Engineer: The target is a putative adenylate kinase: MIIAITGTPGTGKTEVAKLLAKELKWKLIELNKLAEEKNFYRGYDEERECKIVDINKLSREIKKMKENLILEGHFSHDMSCDLVIVLRCAIGELRKRMEKRGWPEQKIEENIEAEIMGICKEEAEDDDKDVLEIDTTGKTAENVTKEIKLKLKKGAII

The starting design is an 81-residue minibinder: GREELIEELAEEVREEYGLSDRQYRRVLRLAKRAAELAEEDPEFMERADRVIERWYRERGEEAERAKRALLELQARVRAAQ

How does it sit?

Analyst: Mainly through its second and third helices. Binder Leu30, Leu37, Phe44, Val51, Ile52 and Trp55 cover a largely nonpolar patch around target Ile116, Met117 and Ile119. Binder Arg26, Arg29, Arg47 and Arg54 form salt bridges with the surrounding acidic residues. All structures here are computed, and every binding outcome comes from a prediction, not a measurement.

Engineer: What does p.Glu53Arg do to the binder?

Analyst: Computed binding is about the same. Either side chain only grazes target Arg48, so the charge reversal probably matters little in this pose. The starting design remains the running best.

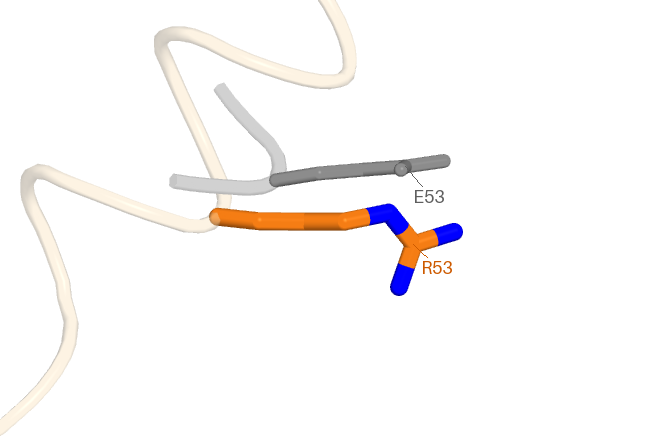
The p.Glu53Arg site, with no target residue near enough to draw; close-ups show old side chains in gray, new ones in orange and target residues in blue. The close-ups each come from a single predicted structure, whose polar contacts are dashed; a bond that most other predictions lack is treated as absent in the text.

Engineer: And p.Leu30Arg/p.Ile52Glu?

Analyst: The modelled interaction gets weaker, and both are dropped. Leu30 lay against target Ile119 and Glu122, and Ile52 against Met117. The variant cannot be placed reliably, but charges on this nonpolar face are a plausible cause.

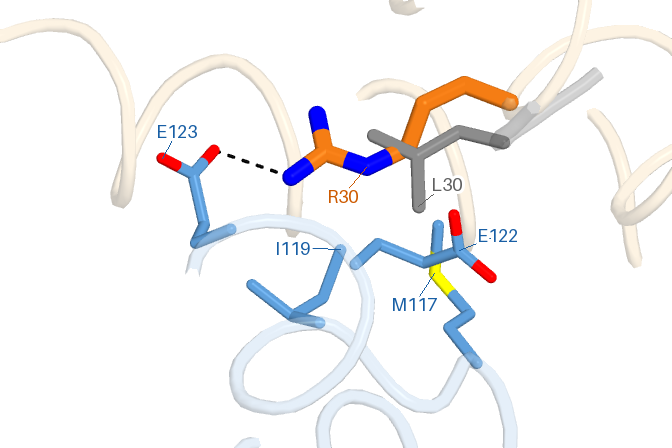
Mutation p.Leu30Arg beside target Met117, Ile119 and Glu122.

Engineer: How about p.Trp55Tyr/p.Arg59Lys?

Analyst: Computed binding holds level, so neither is kept. The smaller tyrosine retains target Ile119 and reaches Glu123, but loses Pro9, Ala114 and Cys120. Lys59 trades contacts with target Arg42 and Ile52 for salt bridges to Asp78 and Glu123. Gains and losses may cancel.

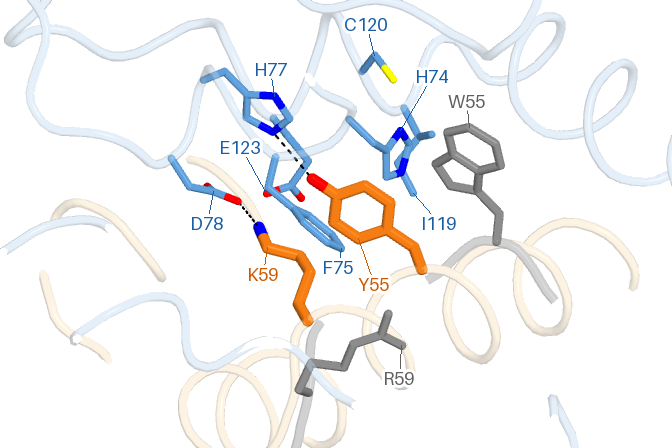
Mutations p.Trp55Tyr/p.Arg59Lys with target Asp78, Ile119, Cys120 and Glu123.

Engineer: What about p.Lys67Met?

Analyst: The modelled interaction is essentially unchanged, as is the running best. Neither side chain at this fourth-helix position keeps hold of the target.

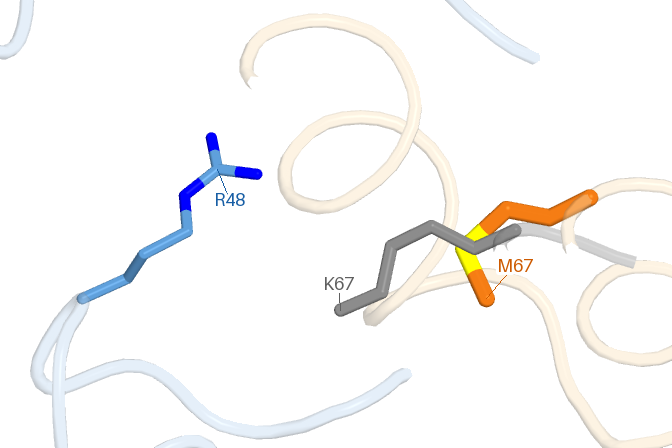
Mutation p.Lys67Met with target Arg48.

Engineer: And p.Arg54Gln/p.Glu64Gln?

Analyst: Computed binding goes up, making this the running best. Gln54 gives up the salt bridge to target Glu110 and only brushes it, while position 64 has no lasting contact either way. Elsewhere, binder Tyr56 gains a hydrogen bond to target Glu123, and binder Glu58 meets target Cys50. The binder may settle differently, but neither mutation can be credited alone.

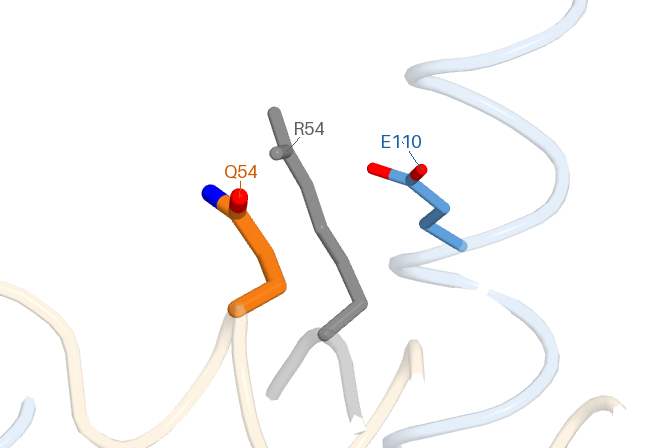
Mutation p.Arg54Gln beside target Glu110.

Engineer: What comes of p.Arg26Phe/p.Leu30Val?

Analyst: Little change in computed binding, so neither carries forward. Phe26 exchanges salt bridges with target Asp78 and Asp126 for packing against Ile119, Glu122 and Glu123. The shorter Val30 loses target Met117 and Ile119, which the ring may partly offset.

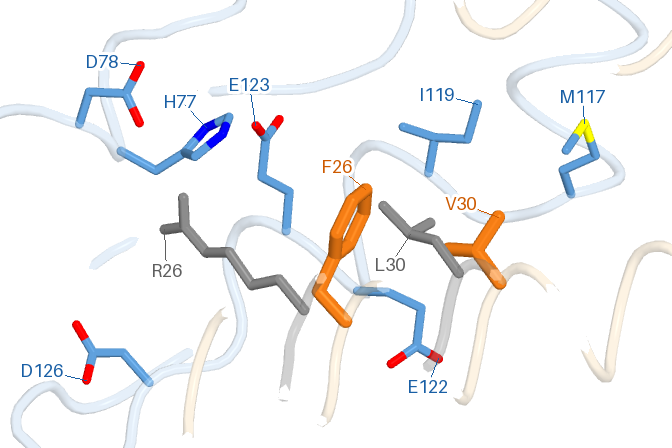
Mutations p.Arg26Phe/p.Leu30Val with target Met117, Ile119, Glu122 and Glu123.

Engineer: And p.Arg26Lys/p.Arg50Gln?

Analyst: The modelled interaction stays about as strong, and the running best stands. Lys26 remains positive and bridges to target Glu123 instead of Asp78 and Asp126. Arg50 only skimmed target Glu110, so glutamine probably has little to lose.

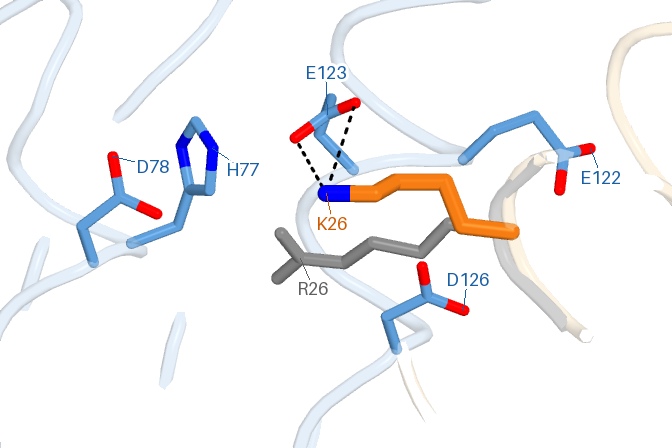
Mutation p.Arg26Lys near target Asp78, Glu123 and Asp126.

Engineer: What does p.Glu61Gln do?

Analyst: Computed binding goes down, and it is set aside. Glu61 makes glancing contact with target Arg42, whereas Gln61 has no stable partner. Lost charge attraction could contribute, though so faint a contact explains little.

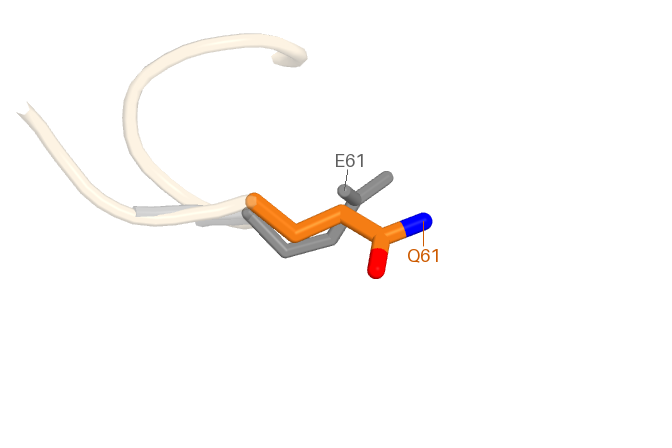
The p.Glu61Gln site, with the old binder laid onto the new pose and no target residue near enough to draw.

Engineer: How about p.Arg26Glu/p.Arg47Phe?

Analyst: The modelled interaction gets much weaker, so both are discarded. Arg26 paired with target Asp78 and Asp126, and Arg47 with Glu113. No dependable pose emerges. Glutamate may be repelled by that acidic cluster, and phenylalanine cannot form a salt bridge, but their effects cannot be separated.

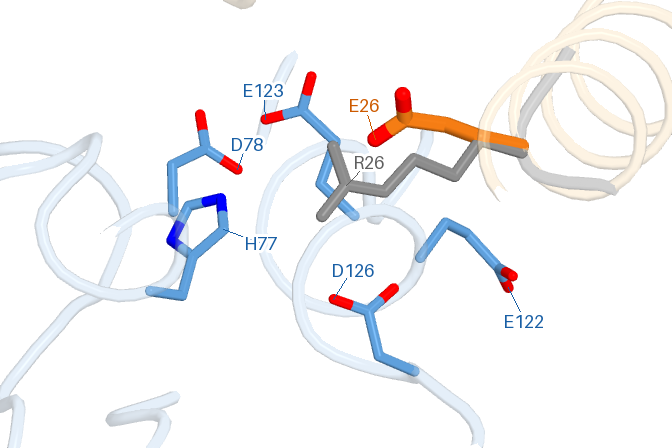
Mutation p.Arg26Glu near target Asp78, Glu123 and Asp126, with the variant laid onto the earlier design's pose.

Engineer: And p.Glu61Tyr?

Analyst: Down goes computed binding, and Glu61 stays. Tyrosine rests against target Arg42 and Ile52, making more contact than glutamate did. Since both neutral replacements fare worse, the negative charge may be what counts.

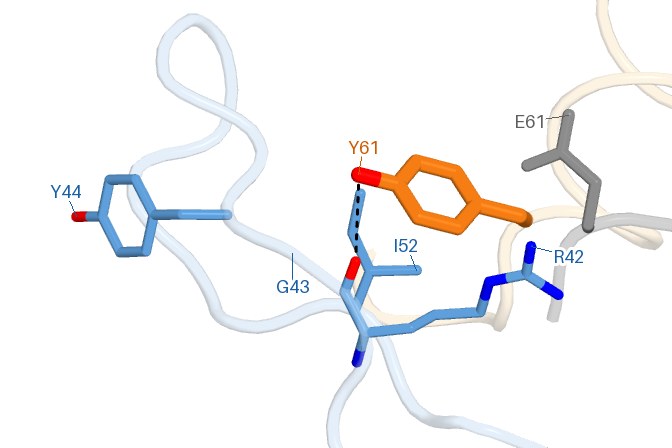
Mutation p.Glu61Tyr beside target Arg42 and Ile52.

Engineer: What about p.Ile52Leu/p.Trp55Tyr?

Analyst: The modelled interaction hardly shifts, and neither is adopted. Leucine covers target Met117 as isoleucine did. Tyr55 loses target Thr8 and Ala114 but keeps Ile119, Cys120 and the hydrogen bond to Glu123, which apparently suffices.

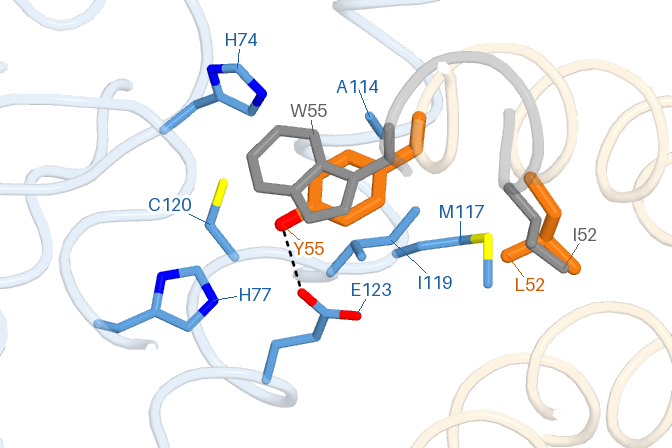
Mutations p.Ile52Leu/p.Trp55Tyr with target Met117, Ile119, Cys120 and Glu123.

Engineer: And p.Glu58Asp?

Analyst: The modelled interaction gets stronger, giving a new running best. This loop residue stops leaning on target Cys50 and forms a backbone-to-backbone hydrogen bond with Val53, on a target strand. The gain may come from how the loop lies, since that bond needs no particular side chain.

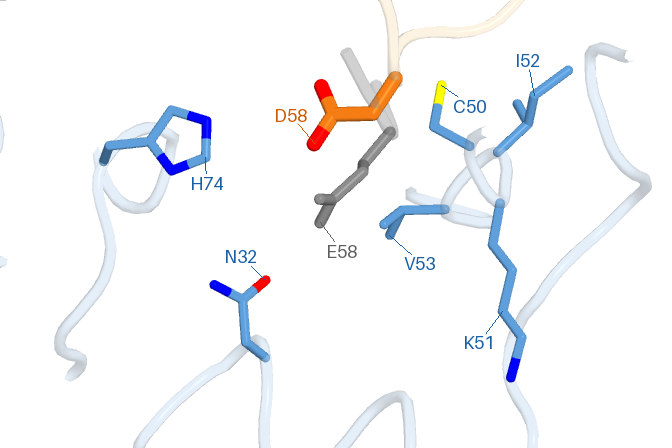
Mutation p.Glu58Asp near target Cys50 and Val53.

Engineer: What happens with p.Glu53Arg/p.Gln64Arg?

Analyst: Computed binding goes down sharply, and the running best holds. Binder Glu53 by now has a salt bridge to target Arg48, which arginine forfeits. That may be why a reversal tolerated earlier could hurt here. Arg64 gains a salt bridge to target Asp45, yet may also contribute to the drop.

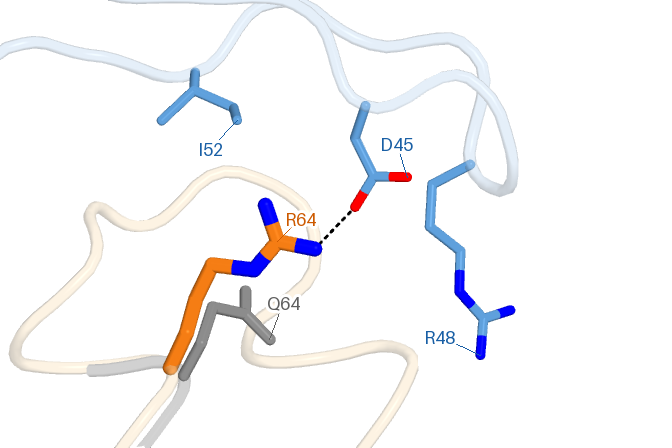
Mutation p.Gln64Arg with target Asp45 and Arg48.

Engineer: And p.Met45Tyr/p.Val51Ala?

Analyst: Computed binding goes up, and both join the running best. Position 45 makes no persistent target contact before or after, and Ala51 touches target Glu113 and Ala114 as valine did. Binder Phe44 gains target Ile116, while Trp55 shifts from Pro9 to Thr8. A smaller residue might let the helix seat better, but the contacts leave the cause open.

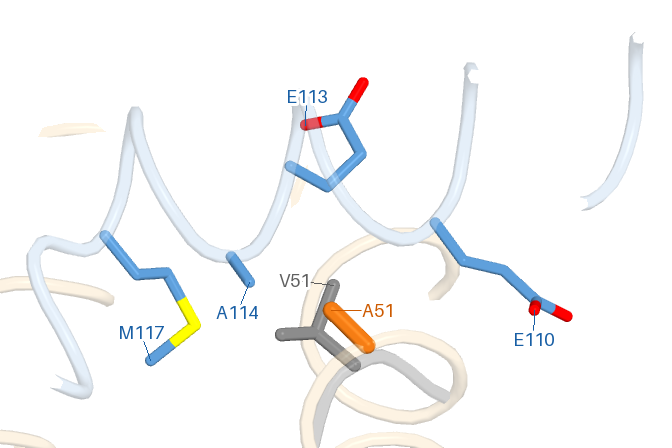
Mutation p.Val51Ala beside target Glu113 and Ala114.

Engineer: How about p.Ile52Met/p.Gly60Ile?

Analyst: A far weaker modelled interaction results, and neither is retained. Binder Ile52 covered target Met117, and Gly60 lay just within reach of target Ile52 and Val53. The variant's placement is uncertain. A branched side chain could crowd or strain the glycine's loop, though methionine may share responsibility.

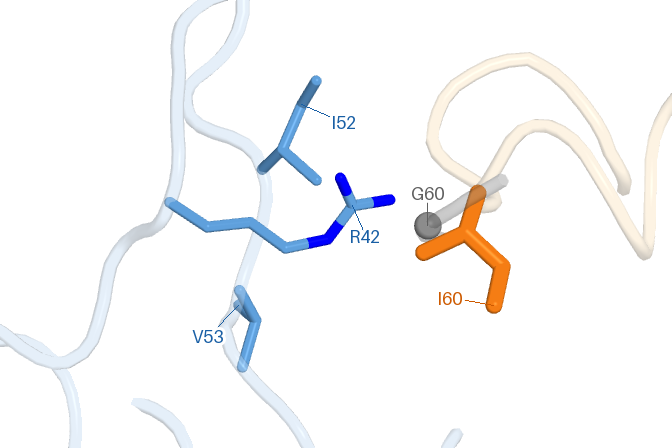
Mutation p.Gly60Ile near target Arg42, Ile52 and Val53.

Engineer: And p.Arg26Tyr/p.Asp58Glu?

Analyst: The modelled interaction gets stronger, so this becomes the running best. Tyr26 gives up the salt bridges to target Asp78 and Asp126 and lies against Glu122 and Glu123. The restored Glu58 regains target Cys50 while keeping the backbone bond to Val53, so that bond does not require aspartate. Binder Arg22 and Arg57 add hydrogen bonds to the target backbone. Neither mutation is isolated as the cause.

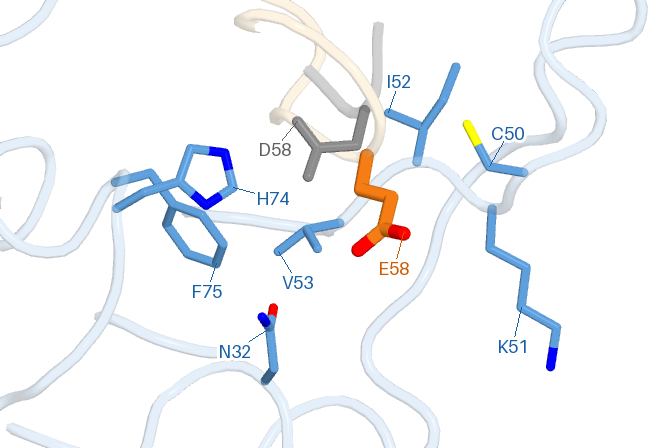
Mutation p.Asp58Glu near target Cys50 and Val53.

Engineer: Which design is best overall?

Analyst: That last variant, which differs from the start by p.Arg26Tyr/p.Met45Tyr/p.Val51Ala/p.Arg54Gln/p.Glu64Gln. Its computed binding is far higher, and its interface is confidently predicted. Its sequence is: GREELIEELAEEVREEYGLSDRQYRYVLRLAKRAAELAEEDPEFYERADRAIEQWYRERGEEAQRAKRALLELQARVRAAQ

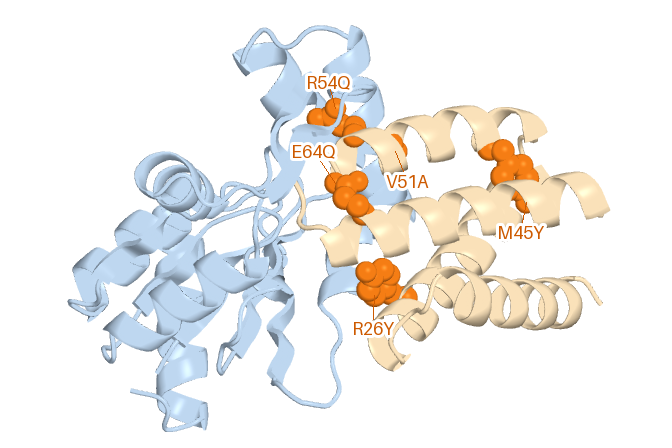
The final complex, with the target pale blue, the binder pale orange and side chains differing from the start as orange spheres.

Engineer: So what does this target want from a binder?

Analyst: The predictions favor a nonpolar center over target Ile116, Met117 and Ile119, supplied by binder Leu30, Leu37, Phe44 and Ile52. Position 55 suits an aromatic that can hydrogen-bond to target Glu123, and small alanine fits at 51.

Around that center, they favor positive side chains facing the target's acids: binder Arg22 and Arg59 at Asp78, Arg29 at Glu122 and Arg47 at Glu113. Not every salt bridge is needed, as Tyr26 and Gln54 show. Binder Glu53 and Glu61 suit target Arg48 and Arg42, and the loop at 58 does well bonded to the backbone of target Val53.

The predictions argue against neutralizing Glu61. On the less certain evidence of paired mutations, they also discourage charges in the nonpolar center, an acid at 26, losing Arg47, reversing Glu53 once it is paired, and bulk at Gly60.